# Refining a minibinder against leucine-rich repeats and immunoglobulin-like domains protein 3

The starting design is a 92-residue minibinder that lays two of its strands against leucine-rich repeats and immunoglobulin-like domains protein 3 from Trichonephila.

Target sequence, possibly a single domain: MALSDSDLAFEGLEDHLEEIRASDAHYITQWDWSQLRNLRKINTIDIHLISMYSIEQQFPSLESLQWLSISKAEISFIHPKAFRGLTHLKMLILKENEITEMSRKMLPNPAKELFLIDLRYLIDNFFSQYSNLSSF

Starting binder sequence: GPLTGPEEPAAVVVPVDRPFRRARADVVIEQAGVTRRETVPLARNIPAGARVRLPLRLRLKVADTVARRRYIFVDARGRRDPLNLTLRPRPS

The predicted pose of the binder on its target:
Amino acid sequence: MALSDSDLAFEGLEDHLEEIRASDAHYITQWDWSQLRNLRKINTIDIHLISMYSIEQQFPSLESLQWLSISKAEISFIHPKAFRGLTHLKMLILKENEITEMSRKMLPNPAKELFLIDLRYLIDNFFSQYSNLSSF
Amino acid sequence: GPLTGPEEPAAVVVPVDRPFRRARADVVIEQAGVTRRETVPLARNIPAGARVRLPLRLRLKVADTVARRRYIFVDARGRRDPLNLTLRPRPS
Repeated sequence: MALSDSDLAFEGLEDHLEEIRASDAHYITQWDWSQLRNLRKINTIDIHLISMYSIEQQFPSLESLQWLSISKAEISFIHPKAFRGLTHLKMLILKENEITEMSRKMLPNPAKELFLIDLRYLIDNFFSQYSNLSSF
Repeated sequence: GPLTGPEEPAAVVVPVDRPFRRARADVVIEQAGVTRRETVPLARNIPAGARVRLPLRLRLKVADTVARRRYIFVDARGRRDPLNLTLRPRPS
């Protein structure tokens, strides 16, 4: 198994890297989120205009992550536990995708600090327990 | 899929869904108010399904230096399909 190829993706940056922005890729349809697991200071991940189509795996536990945005990525499927390890997440933006449903199990628990943006079909029943929801 | 690209330890690995003739990185490095630009070849003759190493620390001498990277994949017709990647570390 070639796990070692992704284990050192951010060698030398683990205690320094606070922000990753990626955009404009139309040929990368799957990302291996486990490559992020050693980022101890990561605050912001912003992905835009990348033809991802789905989030196929759970994000690793990233206790420092406060802002996650995956926008214009043509996402229609999200792993049932995708964001559960993001326990200090304050902002989750999934704007301009094709998401029609989300599960409560996808989100961190507890999620009292979480603002959830651009989930056009999920306002009525699923998110009534989250105090800071908004929709666009 | 076959693994290609520079054998540098600090590299993300991305699968590509179609073939490309070549890939390169266009790197803009800004340090102490000075900007320099470099082009770094990464791979050639990339088949569909290949996994490509995209080095994160291209030509960086200091870990806390911001570098903007544009990875450029070029298909058989010469069309360019980028990945823009910005990494912002905290100064030490």

The binder's sixth strand pairs, backbone to backbone, with the target strand running from Glu18 to Ser23. Its first strand crosses target loops around Phe10 and Ile28, while binder Val16, Arg18, Phe20, Phe73 and Asp81 gather around target Tyr27. All structures are computed, and every statement about binding is a prediction from a modelled interface, not a measurement. Each candidate is made from the running best, initially the starting design, and compared with it.

1. A11L enlarges binder Ala11, whose backbone hydrogen-bonds to that of target Ala9. The candidate is predicted to bind more weakly and is set aside. Leucine touches target Phe10, but the backbone bond disappears, as does the contact between binder Val12 and that ring. The larger side chain may nudge the first strand out of place in this setting.

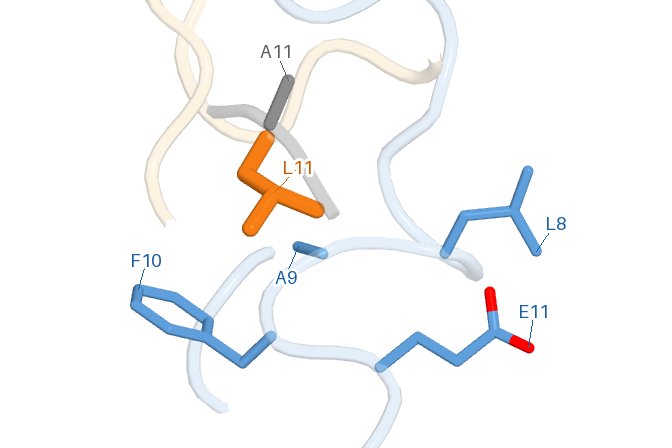
A11L beside target Leu8, Ala9, Phe10 and Glu11, with the old side chain gray, the new one orange and target residues blue. Dashes in these pictures mark polar contacts in a single prediction; the text goes by what most predictions agree on, which may be fewer bonds.

2. L85R and L87I alter the sixth strand, where binder Leu85 rests on target Ala22, and binder Leu87 on target Leu17 and Ile20. The modelled interface deteriorates sharply, and the starting design stays. No reliable pose emerges, so the new contacts are unknown. Placing a charge on a nonpolar surface is a plausible cause, although the branching of isoleucine could also matter.

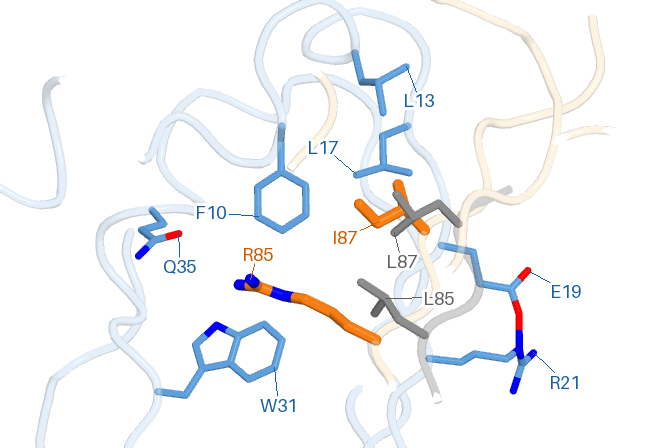
L85R and L87I, with target residues including Phe10, Leu17, Arg21 and Trp31.

3. L56M changes a binder leucine touching target Phe10, and R88Y replaces an arginine that pairs with the target strand and forms a salt bridge to its Glu19. Together they are predicted to be severely damaging, and neither is kept. The binder cannot be placed with confidence. Tyrosine cannot supply the salt bridge, but either mutation could be responsible.

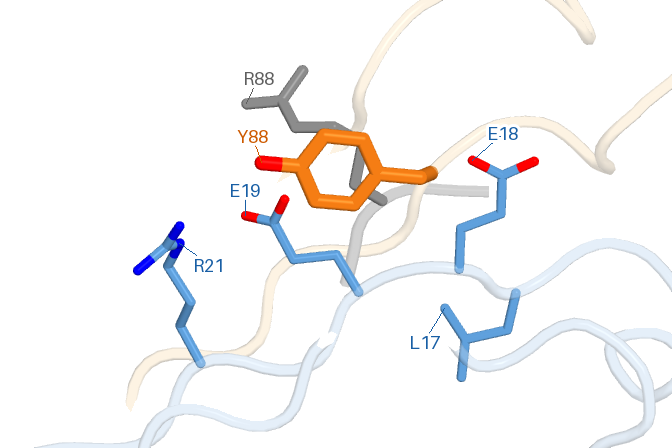
R88Y laid onto the earlier design's pose, near target Leu17, Glu18, Glu19 and Arg21.

4. D81H puts histidine in place of binder Asp81, which lies against target Tyr27. Predicted binding weakens, so aspartate remains. Histidine still touches the tyrosine and adds a hydrogen bond to it through the backbone, but binder Arg18 loses its bond to the backbone of target His26. That neighbouring loss may outweigh the gain.

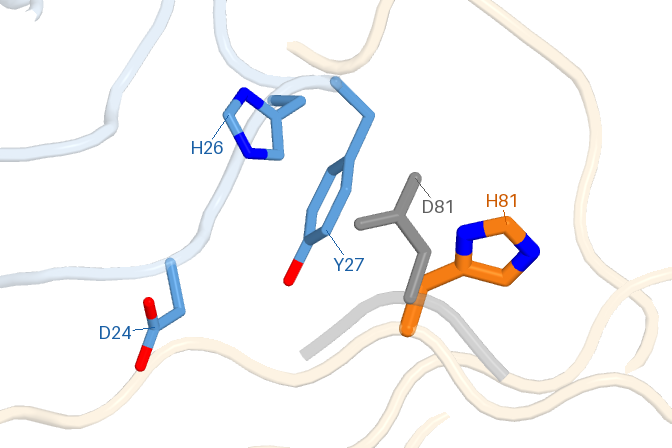
D81H with target Asp24, His26 and Tyr27.

5. V12I extends binder Val12, which meets target Phe10, and P19R replaces a loop proline with no lasting target contact. This candidate is predicted to bind more tightly and becomes the running best. Isoleucine stays on the ring, while arginine finds no regular partner. The extra carbon may fit the aromatic surface better, or the loop may benefit from losing proline; the effects cannot be separated.

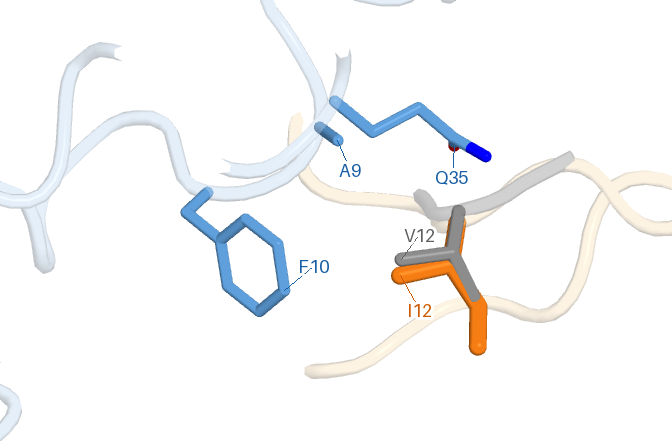
V12I beside target Ala9, Phe10 and Gln35.

6. R69I changes binder Arg69, a fifth-strand residue that does not consistently touch the target. The modelled interface improves, and the mutation is carried forward. Isoleucine makes no steady contact either, but binder Leu58 and Leu60 now reach target Leu13, and binder Arg90 no longer sits near the like charge of target Lys41. The benefit appears indirect, perhaps reflecting isoleucine's preference for strands.

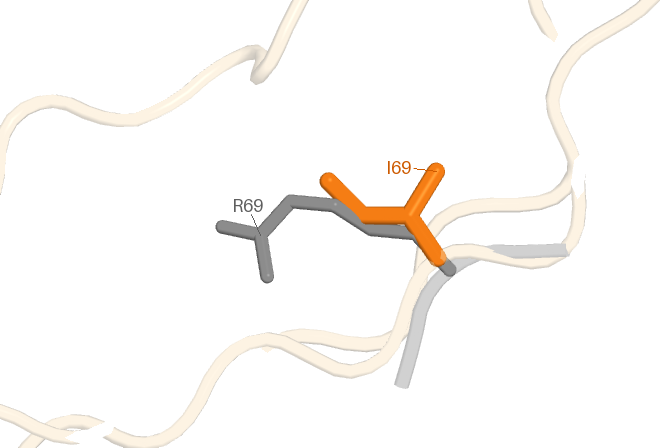
R69I, with no target residue near enough to be drawn.

7. A11L is tried on the updated running best, where binder Ala11 still bonds to the backbone of target Ala9. Here it is predicted to be tolerated, with no clear gain, and is not adopted. The backbone bond moves to target Phe10, and binder Ala10 and Val14 gain contacts with target Leu13 and Trp31, respectively. The contrast with candidate 1 suggests that this mutation's effect depends on the surrounding sequence.

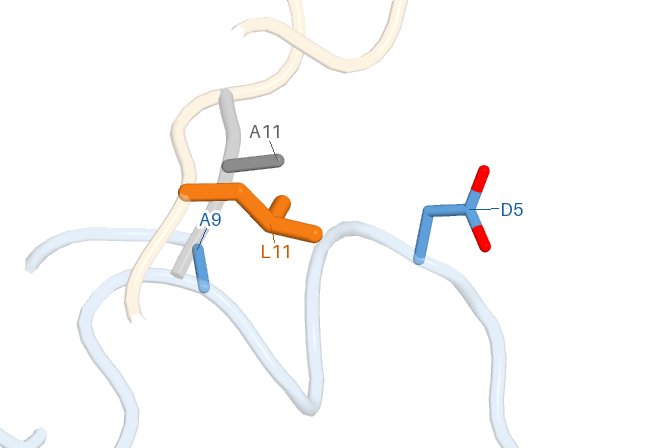
A11L with target Asp5 and Ala9.

8. L56R and F73L change binder residues that touch aromatic rings: Leu56 meets target Phe10, and Phe73 meets target Tyr27. Much weaker binding is predicted, and the pair is dropped. Neither replacement holds a target contact, and the hydrogen bonds from binder Val13 to target Gln35 and from binder Arg18 to target His26 vanish. Arginine probably suits the nonpolar site poorly, and leucine may be too small to reach the tyrosine.

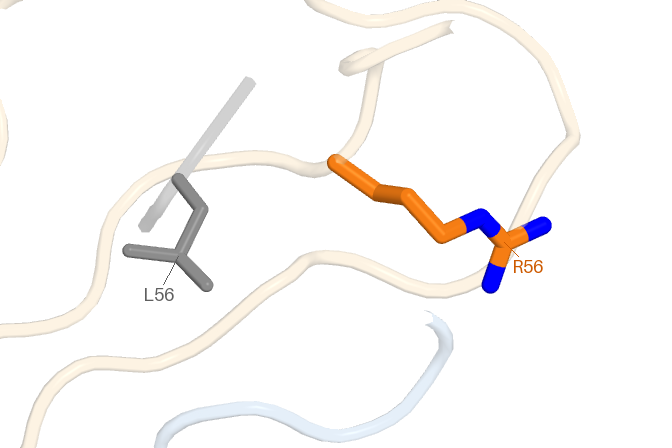
L56R with the old binder laid onto the new pose and no target residue within drawing range.

9. A11L now comes with P89I. Binder Ala11 bonds to the backbone of target Ala9, and binder Pro89 leans on target His16. The combination is predicted to be advantageous and becomes the running best. Leucine again bonds through its backbone to target Phe10, and isoleucine keeps the histidine contact, although binder Arg88 loses its salt bridge to target Glu19. Since A11L alone is neutral on this background, the gain probably comes from P89I or from the pairing. Isoleucine may suit the end of a strand better than proline does.

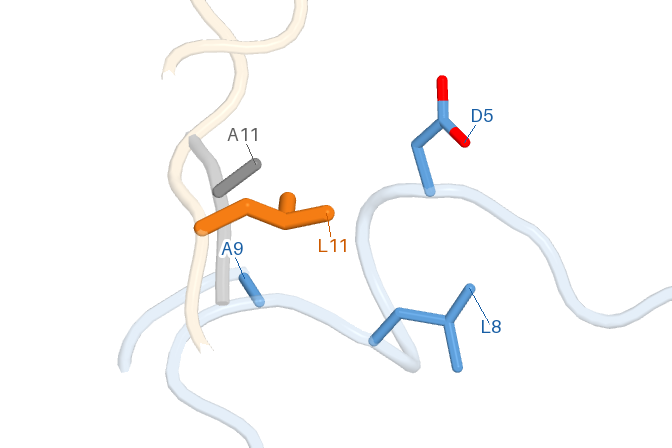
A11L near target Asp5, Leu8 and Ala9.

10. G1K alters the binder's first residue, which has no settled target contact, and P15H replaces a first-strand proline touching target Gln30. The modelled interface deteriorates, leaving the running best unchanged. Lysine finds no partner, while histidine keeps the glutamine contact and adds a backbone bond to target Thr29. These contacts do not explain the decline, though losing proline's rigidity might.

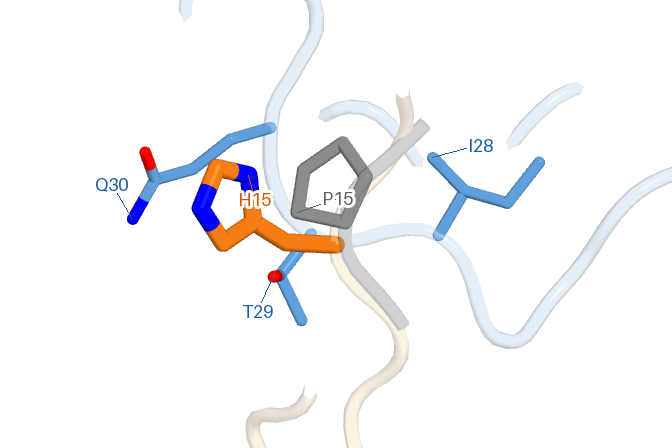
P15H with target Ile28, Thr29 and Gln30.

11. N84R replaces binder Asn84, which bonds to target Ser23 and Asp24, and L87Y replaces the leucine lying on target Leu17 and Ile20. The candidate is predicted to bind far more weakly and is discarded. Arginine keeps the backbone bond and forms a salt bridge with target Asp24, and tyrosine adds target Phe10 to the old contacts. The apparent gains leave the result unexplained; crowding or burial of the tyrosine hydroxyl is one possibility.

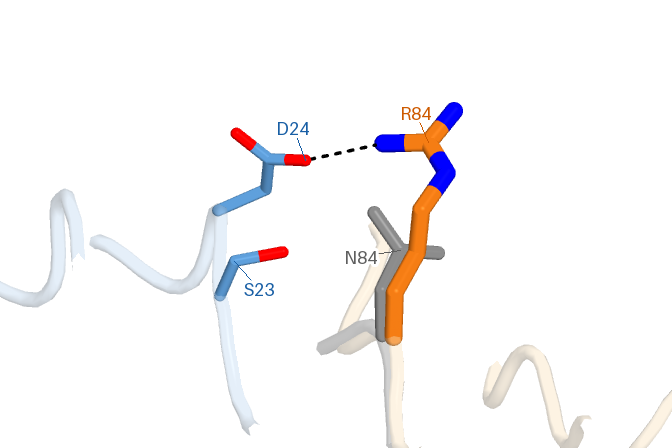
N84R beside target Ser23 and Asp24.

12. L11E and P15R put charges into the first strand, where binder Leu11 bonds to the backbone of target Phe10 and binder Pro15 touches target Gln30. The pair is predicted to be damaging and is not retained. Glutamate's backbone bonds to target Ala9 instead, while arginine hydrogen-bonds to target Thr29 and Gln30. Once more, added bonds may fail to repay the loss of proline, although glutamate could share the blame.

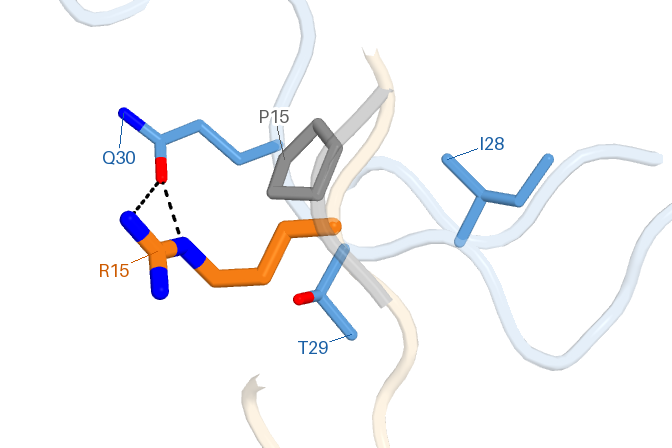
P15R with target Ile28, Thr29 and Gln30.

13. P9R changes a binder proline next to target Glu11, and D81I changes the aspartate against target Tyr27. Predicted binding is about the same, so the running best stands. Arginine touches target Met1, and isoleucine keeps the tyrosine contact. The first strand changes backbone partners, with binder Leu11 bonding to target Glu11 and binder Val13 to target Ala9. This stretch seems able to adopt alternative, comparable arrangements.

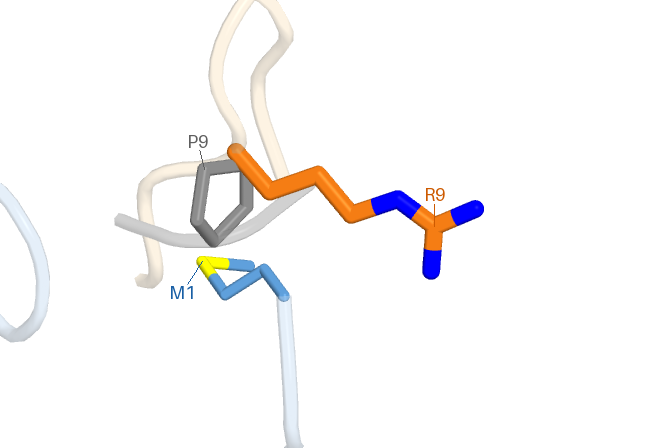
P9R near target Met1, with the old binder laid onto the new pose.

14. L3K places lysine at binder Leu3, which touches target Asp5 in the starting design but has no persistent contact in the running best. The mutation is predicted to be tolerated, without earning a place. Lysine also lacks a partner, which probably explains the indifference, although binder Ser92 loses its bond to target His16.

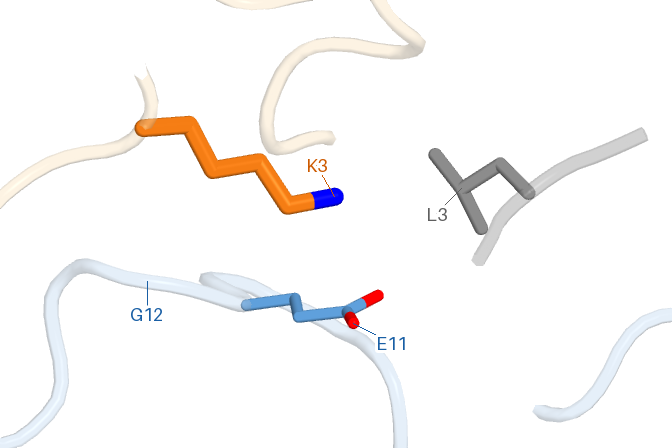
L3K with target Glu11 and Gly12, the old binder laid onto the new pose.

15. V16R replaces a binder valine touching target Tyr27, and T86D replaces a threonine whose backbone pairs with target Arg21. Binding is expected to weaken, and both are left behind. Aspartate preserves the pairing, but arginine meets target Gln30 instead of the tyrosine. The pose shifts, and binder Leu11 and Ile12 lose their contacts with target Phe10. Both original residues are branched and favor strands, so either replacement could loosen the fit.

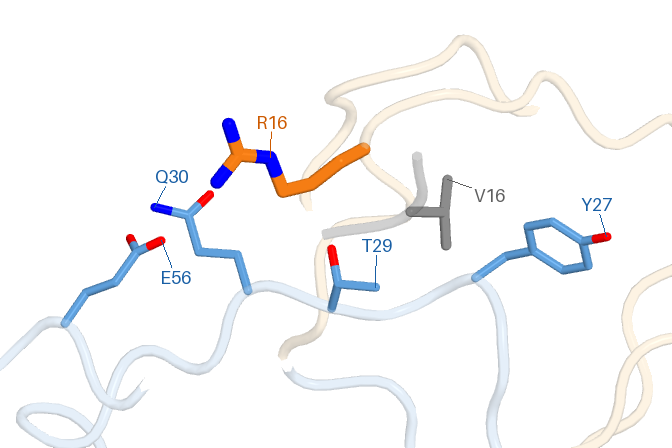
V16R among target Tyr27, Thr29, Gln30 and Glu56.

16. F73W and D81M enlarge binder Phe73 and Asp81, both in contact with target Tyr27. The modelled interface deteriorates, and the running best is kept. Both new residues touch the tyrosine, and tryptophan hydrogen-bonds to it, but binder Arg18 loses its bond to target His26, and binder Leu58 leaves target Leu13. As in candidate 4, reshaping this cluster may cost more nearby than it gains locally.

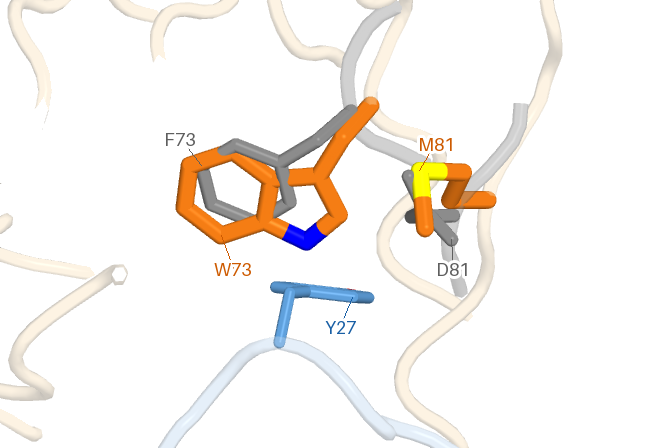
F73W and D81M around target Tyr27.

17. L11Y changes the binder leucine bonded through its backbone to target Phe10, and F20M changes a phenylalanine resting on target Tyr27. The modelled interface holds level, and neither mutation is taken up. The new tyrosine keeps the backbone bond, touches target Leu8 and Ala9, and hydrogen-bonds to the backbone of target Asp5. Methionine maintains the contact with target Tyr27. Loss of the salt bridge from binder Arg90 to target Glu18 may offset the additions.

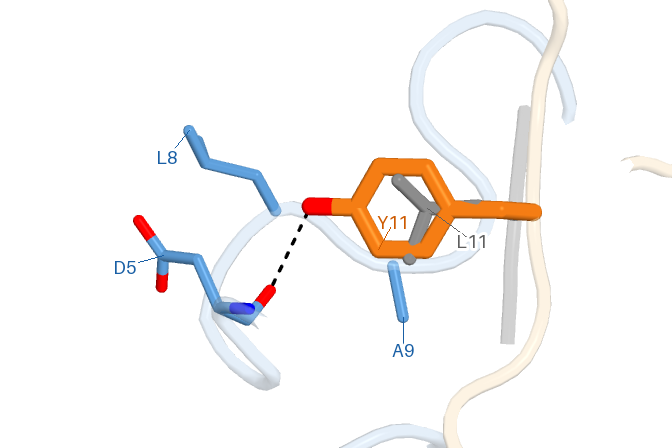
L11Y beside target Asp5, Leu8 and Ala9.

18. P15S replaces the binder proline on target Gln30, and S92Q lengthens the terminal serine, whose backbone bonds to target His16. This candidate is predicted to bind more weakly and goes no further. The new serine makes backbone bonds to target Thr29 and Gln30, and glutamine touches target Asp15 and His16, but binder Leu11 loses its bond to target Phe10. A weaker prediction with even a small replacement points toward proline's shape being useful, though no candidate isolates it.

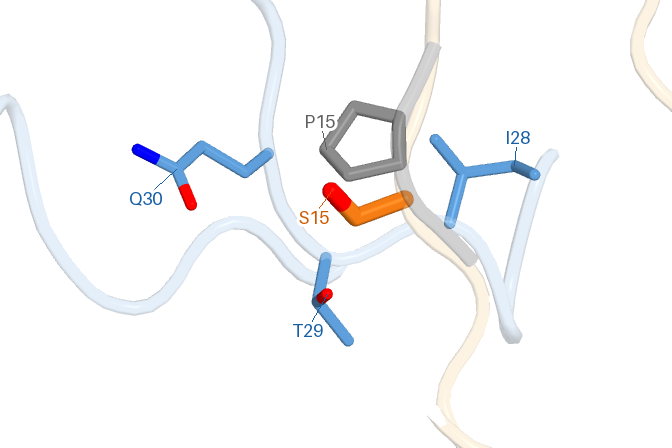
P15S with target Ile28, Thr29 and Gln30.

19. L3M substitutes methionine for binder Leu3, which remains without a regular target partner. Predicted binding is essentially unchanged, and leucine stays. Methionine makes no lasting contact either, suggesting, as lysine does, that this position contributes little.

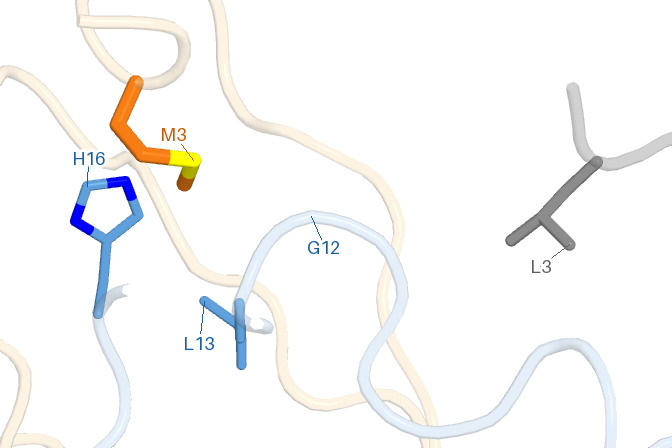
L3M near target Gly12, Leu13 and His16, with the old binder laid onto the new pose.

The best design overall is candidate 9, which carries A11L, V12I, P19R, R69I and P89I. It is predicted to bind far more tightly than the starting design, and its interface is modelled with confidence.

Final binder sequence: GPLTGPEEPALIVVPVDRRFRRARADVVIEQAGVTRRETVPLARNIPAGARVRLPLRLRLKVADTVARIRYIFVDARGRRDPLNLTLRIRPS

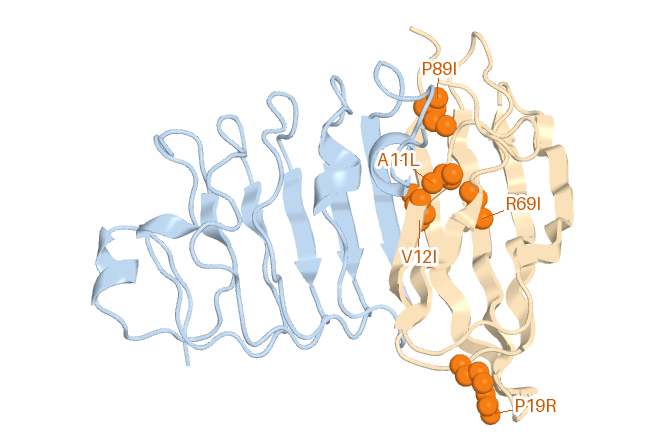
The whole final complex, with the target pale blue, the binder pale orange and side chains that differ from the start as orange spheres.

For this target, the predictions favor a binder strand paired along target Glu18 to Ser23, with nonpolar side chains beside it: binder Leu85 on target Ala22, binder Leu87 on target Leu17 and Ile20, and binder Ile89 on target His16. Polar contacts flank this stretch, from binder Asn84 to target Asp24 and from binder Arg90 to target Glu18. The favored design also covers target Phe10 and Leu13 with binder Ile12, Leu56 and Leu58, apparently helped from a distance by binder Ile69. Around target Tyr27 it keeps the binder's hydrophobic Val16, Phe20 and Phe73, with binder Arg18 bonded to the backbone of target His26.

Binder position 3 is permissive, and position 11 accepts larger uncharged residues in some settings. The predictions argue against arginine at binder positions 16, 56 and 85, tyrosine at 87 or 88, and replacing binder Pro15 or Phe73, although each warning rests on paired mutations. They favor preserving the nonpolar fit and strand pairing over adding hydrogen bonds or salt bridges, which repeatedly appear in candidates predicted to bind no better.